# Exploring a minibinder against a GDSL lipolytic protein

A serine in the Gly-Asp-Ser motif that helps name the GDSL family sat right at this binding site, in the company of a tryptophan, two histidines and several aspartates. The target was a GDSL family lipolytic protein from Flavobacteriales, and the binder was a 63-residue miniprotein that met it with two helices. All structures and outcomes here were computed, and none was tested at the bench.

Target sequence: MKRYVCLFILVFMTACNGNKKQVVFLGDSITQSGRTLEFGFINLLEESVDSERFNLIGKGVSGDKVSDLLVRYENDVLAQNPDIVFIYIGINDVWHTYDLGKGSDIDFYEKGLRKIIADIKRRGSKIVLCTPTVIGESLTFEDELESKRDRELDAFSGVVRNLSSEFNTELLDLRTIFKDYLIENNKNNSYQDFLTNDGVHLNEAGNKLVAENMLNYIN

Starting binder: KQTQEEYREEQAAATAQKAIYKAQLAVLDQLLKENPGSPPSGPLGRARKSVSDQLEALHKQYF

In silico complex, binder last:
């Protein structure tokens, strides 16, 4: 009885997913919270897409860098047989240098992303590369280390843009979208509370902005 | 599902704790500079590793 029930469940789940496009979201805490928050961006997307046509699979893990994605992308992404993969990573690769002394150098970030992108592309998936957004919503940073950190995030975003061009992927330039929003709205040079709770992790407005832009690629 | 208010409160608490750990590391780093004979396995080295490990765990959980 248990043996037949397990087999039936497996066959049923496979059949249901065989008719839907599989959409995987690979990333860090921002992607994790996209699924765990009431108004997280993956949950907002799920409300907006046709659930009979699309299956949205969150694969965010708090604290993750490209080095962590290299360990798990085969199981978390490739094994899902995805039609669409969003890759949103790089904040911790920069941030951990300044907080922990354990970030990623830019060459390792590039090479790690390159391997992941190449393997996903070889499987025939559509890739949407997202630039890393912000560490602090300030337009200018008076602190020297924060200013350097922001310039490094610009450089890491440049890596994403270059890889998108090289591999002919879709590009969702979230960093430019966020900075344009902040230029228009952050009149007092505040560190947080426009799109983020703490300068990094998205509030409801940040999640909505991400969801609205990602929706354009789920077709 | 977690509400935005619960999430904000959790992040504020984690941010405050992160600031405490970073201040402790700054003090320990200064003490180690002032005591260059202190081995990594000594009291100052163990204290620094403990705080550093806690900061890393905090980052993995909340950031």
């Amino acid at each position: 009885m248990k043996r037949y029930v397990c087999l039936f469940i497996l066959v049923f789940m496979t059949a249901c997913n065989g008719n839907k496009k599989q959409v995987v979201f690979l990333g860090d805490s921002i992607t994790q919270s996209g699924r765990t928050l009431e108004f997280g961006f993956i949950n907002l997307l799920e409300e907006s897409v046709d659930s009979e046509r699309f299956n949205l699979i969150g694969k965010g893990v708090s604290g993750d860098k490209v080095s962590d994605l290299l360990v798990r992308y085969e199981n978390d992404v490739l094994a899902q047989n995805p039609d669409i993969v969003f890759i949103y990573i790089g904040i911790n690769d920069v941030w951990h240098t300044y907080d922990l002394g354990k970030g990623s150098d830019i060459d390792f970030y590039e090479k790690g992303l390159r391997k992941i992108i190449a393997d996903i592309k070889r499987r025939g998936s559509k890739i949407v590369l997202c630039t890393p957004t912000v560490i602090g919503e300030s337009l200018t940073f008076e602190d020297e280390l924060e200013s350097k950190r922001d310039r490094e995030l610009d450089a890491f975003s440049g890596v994403v843009r270059n890889l998108s061009s090289e591999f002919n992927t879709e590009l969702l330039d979230l960093r430019t979208i966020f900075k344009d929003y902040l230029i228009e709205n952050n009149k007092n040079n505040s560190y947080q509370d426009f799109l983020t709770n703490d300068g990094v992790h998205l509030n409801e407005a940040g999640n909505k902005l991400v969801a609205e832009n990602m929706l354009n690629y789920i077709n | 599902k977690q509400t935005q208010e619960e999430y904000r409160e959790e992040q504020a608490a984690a941010t405050a704790q992160k600031a405490i750990y970073k201040a402790q590391l700054a003090v320990l780093d200064q003490l180690l500079k002032e005591n260059p004979g202190s081995p990594p396995s000594g009291p100052l080295g163990r204290a620094r590793k403990s705080v550093s490990d806690q900061l890393e765990a905090l980052h993995k959980q909340y950031f």

The binder's first helix ran from the target's Leu37 past His201 to Asp99. Its second helix lay against the target's His96 and Leu100, and its terminal Phe63 reached the target's Ser29 and Trp95. Each trial altered the best design so far, called the current lead, and was compared with it.

## Trial 1: Arginine 8 to lysine, glutamine 11 to leucine, histidine 59 to proline

The binder bearing arginine 8 to lysine, glutamine 11 to leucine and histidine 59 to proline was predicted to stick far worse than the current lead. No reliable bound arrangement emerged. Originally, the binder's Arg8 had formed a salt bridge with the target's Asp193, Gln11 had hydrogen-bonded to the target's Asn197 and His201, and His59 to the target's His96 and Asp99. Proline tends to break helices, making it a plausible culprit, but the three swaps could not be separated.

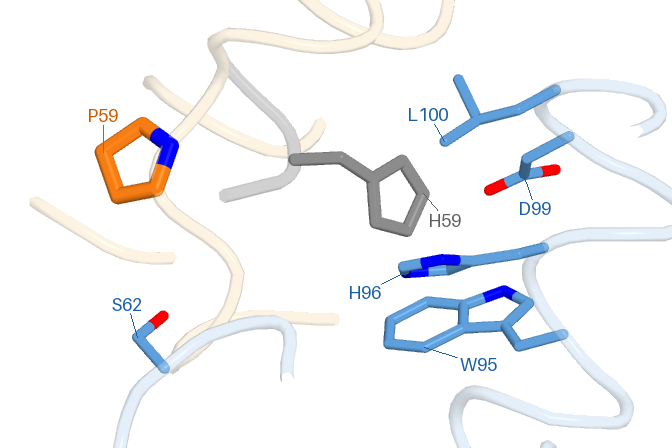
Histidine 59 to proline, laid onto the earlier pose near the target's Trp95, His96, Asp99 and Leu100, with the old side chain gray, the new one orange and target residues blue. Only one of the repeated predictions is pictured each time, with dashes for its possible hydrogen bonds; the text follows the consensus of the predictions, so the two can differ.

## Trial 2: Glutamine 4 to methionine

Taken on its own, glutamine 4 to methionine appeared neutral for predicted binding. Near the start of the first helix, the glutamine had rested against the target's Asn203 and Glu204. Methionine kept both neighbors and also reached Leu37 and Phe39, natural partners for a greasy side chain. The added contact brought no clear benefit, so glutamine stayed.

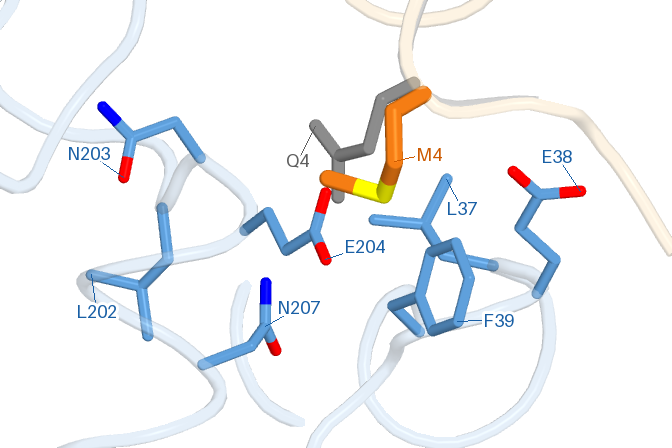
Glutamine 4 to methionine beside the target's Leu37, Phe39, Asn203 and Glu204.

## Trial 3: Glutamine 4 to tryptophan

Glutamine 4 to tryptophan on the binder left predicted binding about level with the current lead. The large ring touched the target's Leu37, Phe39, Asn197 and Asn203, but gave up Glu204, and the binder's Arg8 lost its hold on the target's Asn197. Gains and losses may have canceled, or this position may simply have mattered little. The swap was not kept.

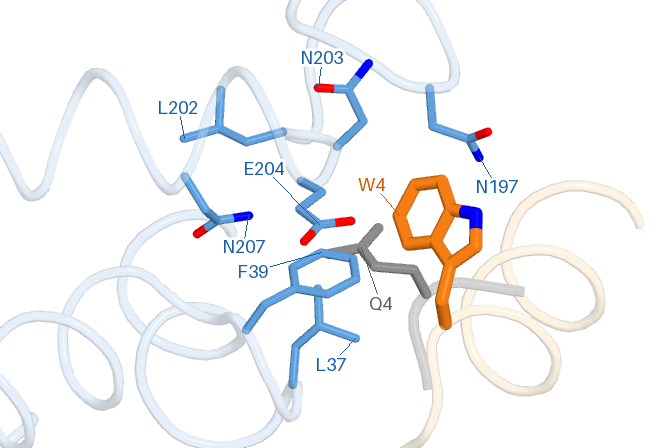
Glutamine 4 to tryptophan among the target's Leu37, Phe39, Asn197 and Asn203.

## Trial 4: Lysine 60 to tyrosine

With lysine 60 changed to tyrosine, affinity for the target was expected to increase. The lysine, late in the second helix, had made a salt bridge with the target's Asp64. Tyrosine surrendered that, kept the backbone hydrogen bond to the target's Ser62, and settled against Gly63 and His96. A flat ring can lie close over a glycine, and that fit probably offered more than a flexible charge pair. This design became the current lead.

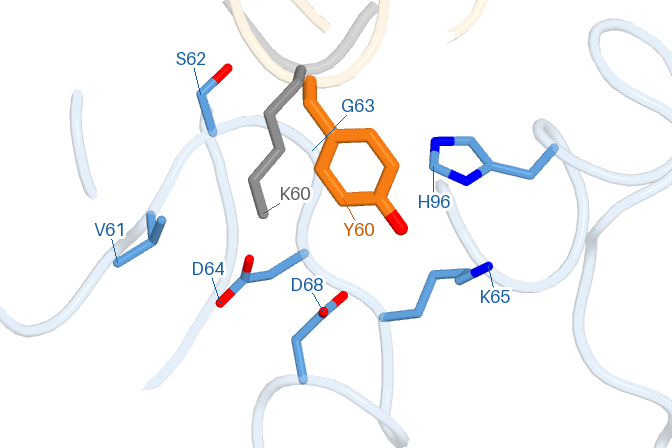
Lysine 60 to tyrosine near the target's Ser62, Gly63, Asp64 and His96.

## Trial 5: Glutamine 2 to glutamate

Judged against the current lead, glutamine 2 to glutamate diminished predicted binding. Both versions of this binder loop residue made backbone hydrogen bonds with the target's Thr36 and Glu38 and touched Leu37, so the contacts did not explain the drop. A new negative charge near the target's Glu38 was one possible cause. Glutamine was retained.

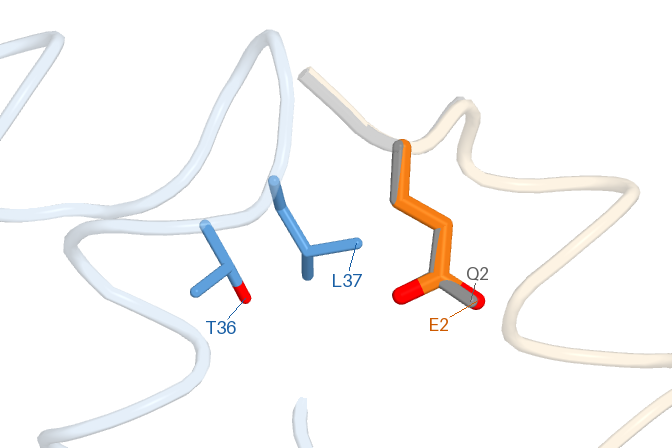
Glutamine 2 to glutamate alongside the target's Thr36 and Leu37.

## Trial 6: Lysine 1 to threonine, tyrosine 7 to tryptophan, glutamine 11 to serine

The predicted consequence of lysine 1 to threonine, tyrosine 7 to tryptophan and glutamine 11 to serine was weakened binding. The binder's Thr1 exchanged contact with the target's Asn43 for Thr36. Trp7 added the target's Phe39 and a hydrogen bond to the Leu202 backbone, but lost the tyrosine's hydrogen bond to Ser33. The shorter Ser11 still bonded to the target's Asn197 but no longer reached His201. No single swap could be blamed, and all three were dropped.

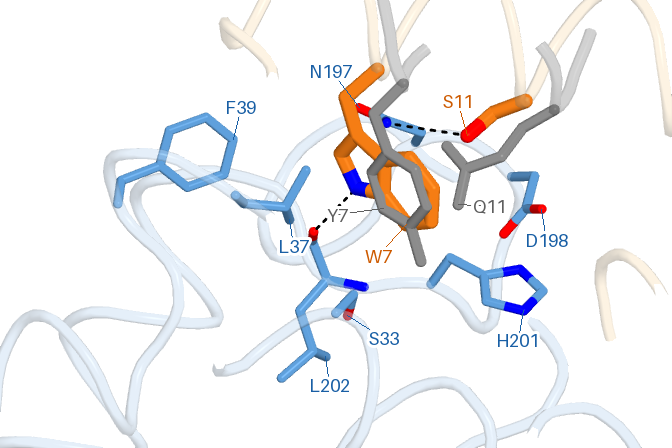
Tyrosine 7 to tryptophan and glutamine 11 to serine near the target's Ser33, Phe39, Asn197, His201 and Leu202.

## Trial 7: Leucine 55 to asparagine

The binder bearing leucine 55 to asparagine was modelled as sticking far worse than the current lead. The leucine, on the second helix, had nestled against the target's Leu100, and without it the binder found no convincing placement. Asparagine is polar and a poorer helix former, so it may have spoiled both the hydrophobic pairing and the helix presenting it.

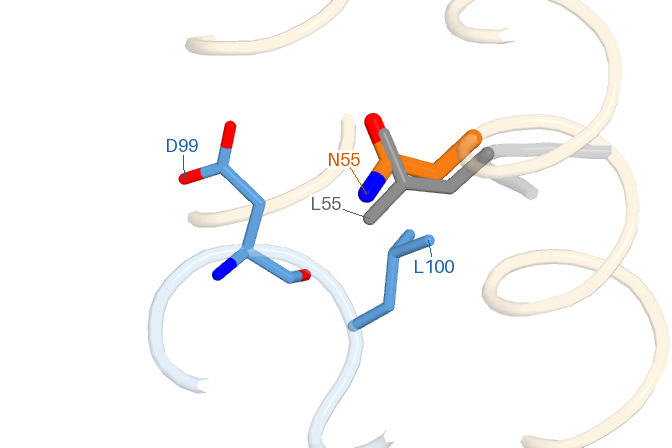
Leucine 55 to asparagine, laid onto the earlier pose beside the target's Asp99 and Leu100.

## Trial 8: Tyrosine 7 to aspartate

By itself, tyrosine 7 to aspartate appeared to strongly disfavor binding in the prediction. The tyrosine had projected from the first helix onto the target's Ser33, Leu37 and His201, hydrogen-bonding to the serine. Aspartate kept only Leu37, and far along the binder, Gln61 lost its backbone bond to the target's Ser62. A short, charged side chain was evidently a poor substitute for a ring spanning this patch.

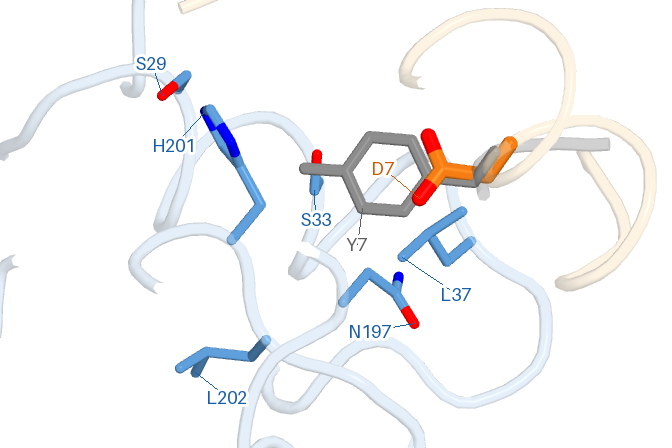
Tyrosine 7 to aspartate near the target's Ser33, Leu37 and His201.

## Trial 9: Arginine 8 to alanine, lysine 18 to arginine, glutamate 56 to alanine

Arginine 8 to alanine, lysine 18 to arginine and glutamate 56 to alanine together left predicted binding roughly flat. The binder's Ala8 only grazed the target's Asn197, while Ala56 stayed against the target's Leu100 but lost the salt bridge to Lys102. The binder's Arg18 preserved the bridge to the target's Asp99 and added contact with Trp95, though it also approached the like-charged Arg149. The long side chains at 8 and 56 thus looked dispensable, unless Arg18 was compensating. The current lead stood.

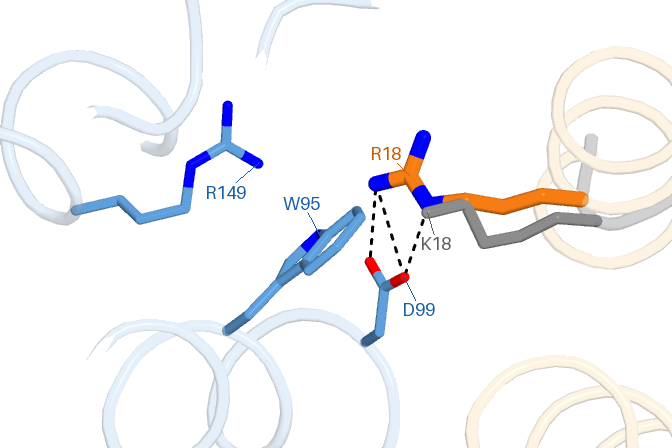
Lysine 18 to arginine near the target's Trp95, Asp99 and Arg149.

## Trial 10: Phenylalanine 63 to glutamate

With phenylalanine 63 changed to glutamate, affinity was expected to fall sharply. The variant had no trustworthy docked structure. The binder's terminal phenylalanine had pressed its ring against the target's Trp95 and His201, while its backbone hydrogen-bonded to Ser29, Ser62, Asn92 and His201. Glutamate probably failed because it replaced aromatic packing with a second negative charge next to the chain's own terminal carboxylate.

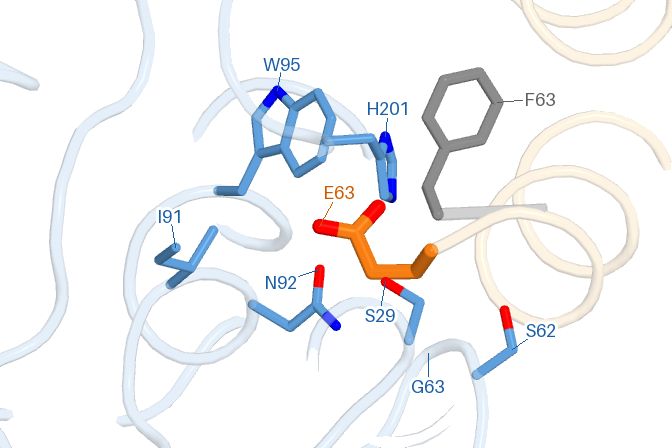
Phenylalanine 63 to glutamate, laid onto the earlier pose among the target's Ser29, Asn92, Trp95 and His201.

## Trial 11: Tyrosine 7 to aspartate, arginine 8 to lysine, glutamine 11 to arginine

Compared with the current lead, tyrosine 7 to aspartate, arginine 8 to lysine and glutamine 11 to arginine reduced predicted binding. The binder's Asp7 again lost the target's Ser33 and His201, though it now bonded to Asn197. Lys8 formed a salt bridge with the target's Asp193, and Arg11 left Asn197 to bond with the target's Ser33 while still touching His201. The drop was smaller than with Asp7 alone, perhaps because the arginine took over some of the tyrosine's work. None of the swaps was kept.

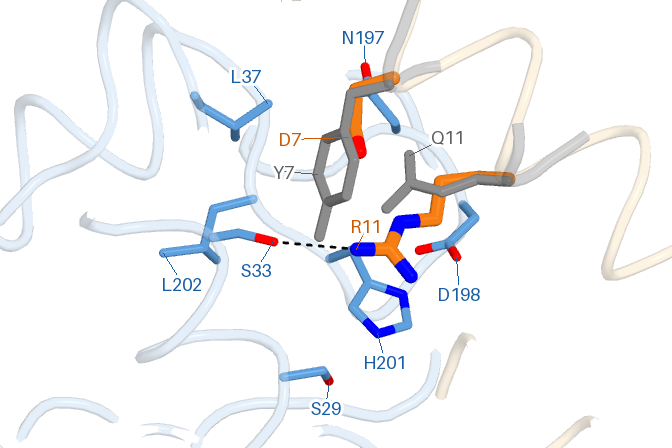
Tyrosine 7 to aspartate and glutamine 11 to arginine near the target's Ser33, Leu37, Asn197 and His201.

## Trial 12: Lysine 22 to asparagine

The computed consequence of lysine 22 to asparagine was greatly weakened binding. From the first helix, the lysine had made a salt bridge with the target's Asp99, and the variant could not be placed with any confidence. Asparagine has neither the reach nor the charge for that bridge. The binder's Lys18, which had paired with the same aspartate, was apparently not enough alone.

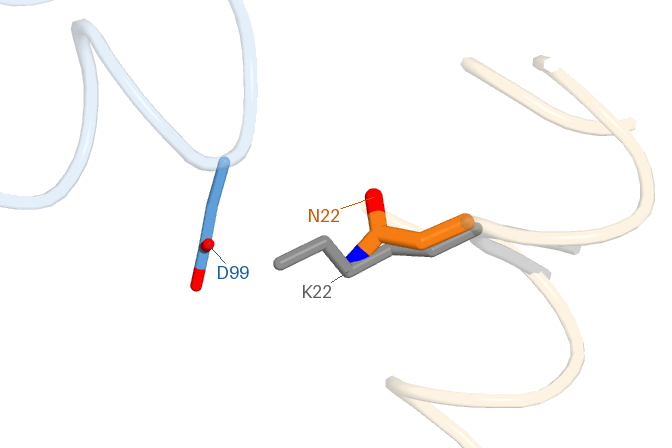
Lysine 22 to asparagine, laid onto the earlier pose opposite the target's Asp99.

## Trial 13: Histidine 59 to leucine

The binder bearing histidine 59 to leucine was predicted to stick better than the current lead. Leucine gave up the hydrogen bonds to the target's His96 and Asp99 and the contact with Trp95, but still fitted against His96, Asp99 and Leu100. Meanwhile, the binder's Lys22 gained a hydrogen bond to the target's Tyr98 backbone, and Tyr60 reached the target's Asp68. A nonpolar, helix-friendly residue beside the target's Leu100 may have helped its neighbors seat more snugly. Leu59 joined Tyr60 in the current lead.

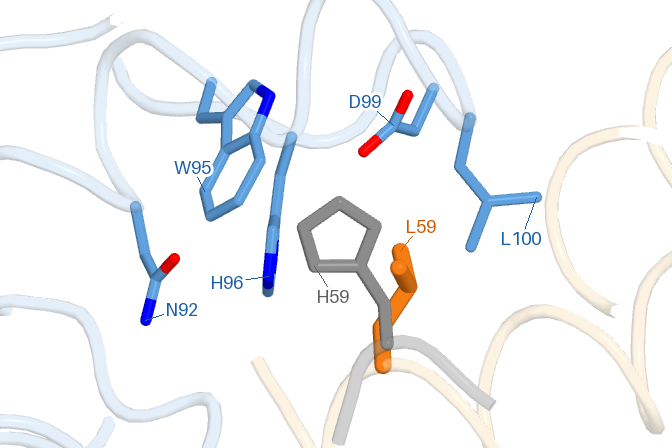
Histidine 59 to leucine against the target's Trp95, His96, Asp99 and Leu100.

## Trial 14: Arginine 8 to lysine

In isolation, arginine 8 to lysine appeared to make little difference to predicted binding. Lysine maintained the salt bridge to the target's Asp193 and the contact with Asn197, but lost the hydrogen bond to the latter. The binder's Gln11 also lost its bond to the target's His201. Neither bond seemed essential, and this swap now looked an unlikely cause of the collapse in trial 1. Arginine remained.

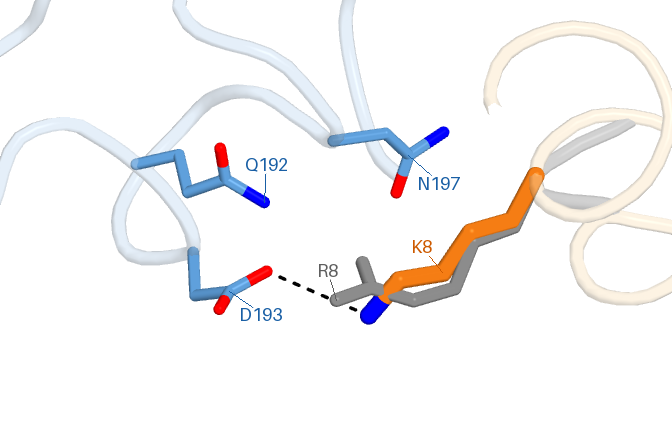
Arginine 8 to lysine beside the target's Asp193 and Asn197.

## Trial 15: Glutamine 11 to threonine, threonine 15 to asparagine, glutamine 61 to lysine

Glutamine 11 to threonine, threonine 15 to asparagine and glutamine 61 to lysine together raised predicted binding above the current lead. The binder's Thr11 abandoned the hydrogen bonds to the target's Asn197 and His201 and leaned on Asp198. One helical turn along, Asn15 hydrogen-bonded to that same aspartate, which the old threonine had scarcely brushed. The binder's Lys61 simply kept the backbone bond to the target's Ser62. Engaging Asp198 was a plausible source of the gain, though no swap was tested alone. All three were carried forward.

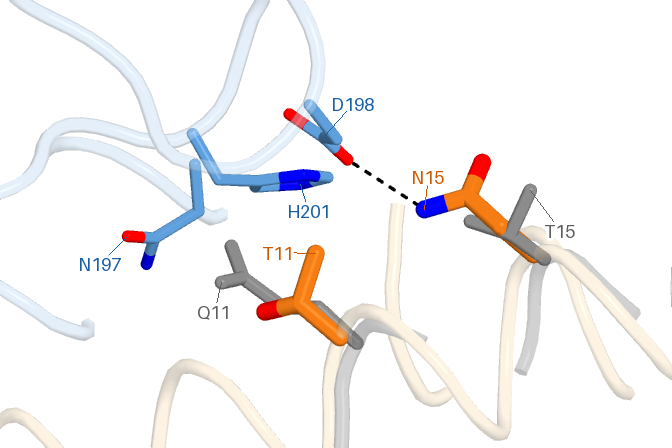
Glutamine 11 to threonine and threonine 15 to asparagine near the target's Asn197, Asp198 and His201.

## Trial 16: Arginine 8 to lysine

With arginine 8 changed to lysine in the updated lead, affinity was expected to stay put. Once again, the lysine held the salt bridge to the target's Asp193 and touched Asn197 without hydrogen-bonding to it. Either positive side chain seemed to serve, and arginine was left in place.

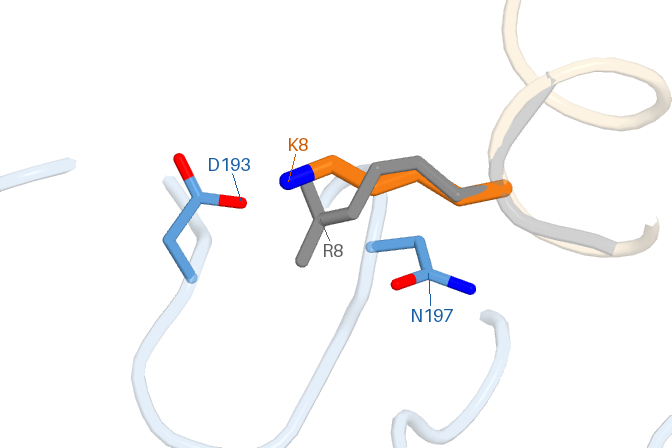
Arginine 8 to lysine facing the target's Asp193 and Asn197.

## Trial 17: Phenylalanine 63 to isoleucine

Set against the current lead, phenylalanine 63 to isoleucine gave poorer predicted binding. Isoleucine still touched the target's Trp95 and His201, and its backbone kept the bond to Ser29 while trading Asn92 for His201. Elsewhere, the binder's Thr11 lost the target's Asp198, and Lys22 lost its bond to the target's Tyr98. The penalty was milder than for glutamate, suggesting that hydrophobic character helped but a flat ring fitted better. Phenylalanine stayed.

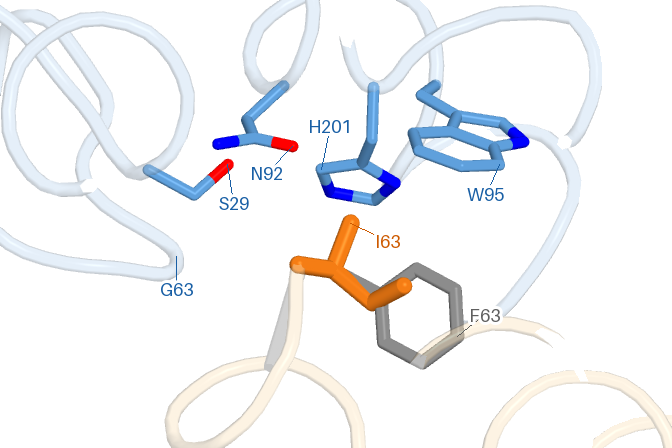
Phenylalanine 63 to isoleucine among the target's Ser29, Asn92, Trp95 and His201.

## The final design

The best design came from trial 15 and carried five swaps: glutamine 11 to threonine, threonine 15 to asparagine, histidine 59 to leucine, lysine 60 to tyrosine and glutamine 61 to lysine. Its predicted binding was far better than that of the starting binder, and its interface was modelled with confidence. In that structure, the binder's Tyr60 also hydrogen-bonded to the target's Asp68.

Final binder: KQTQEEYREETAAANAQKAIYKAQLAVLDQLLKENPGSPPSGPLGRARKSVSDQLEALLYKYF

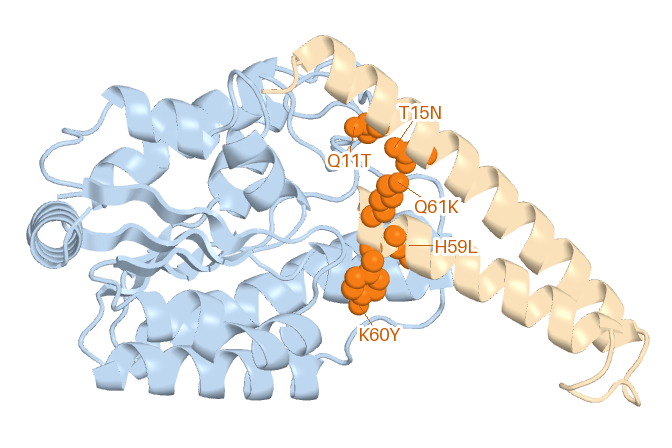
The whole final complex, with the target pale blue, the binder pale orange and the side chains that differ from the start shown as orange spheres.

## What this target wants

The predictions favored aromatic rings at three binder positions: Tyr7 across the target's Ser33, Leu37 and His201, Tyr60 over its Gly63 and His96, and Phe63 against its Trp95 and His201. They also favored leucines at binder positions 55 and 59 around the target's Leu100, and a long, positive side chain at 22 for the target's Asp99. Small polar residues at 11 and 15, facing the target's Asp198, were favored as part of a set with Lys61.

Binder positions 4 and 8 were forgiving, and extra hydrophobic contact at 4 earned nothing. The changes to avoid, by these predictions, were acidic residues at 2, 7 or 63, asparagine at 22 or 55, isoleucine in place of the terminal ring and, less certainly, proline at 59.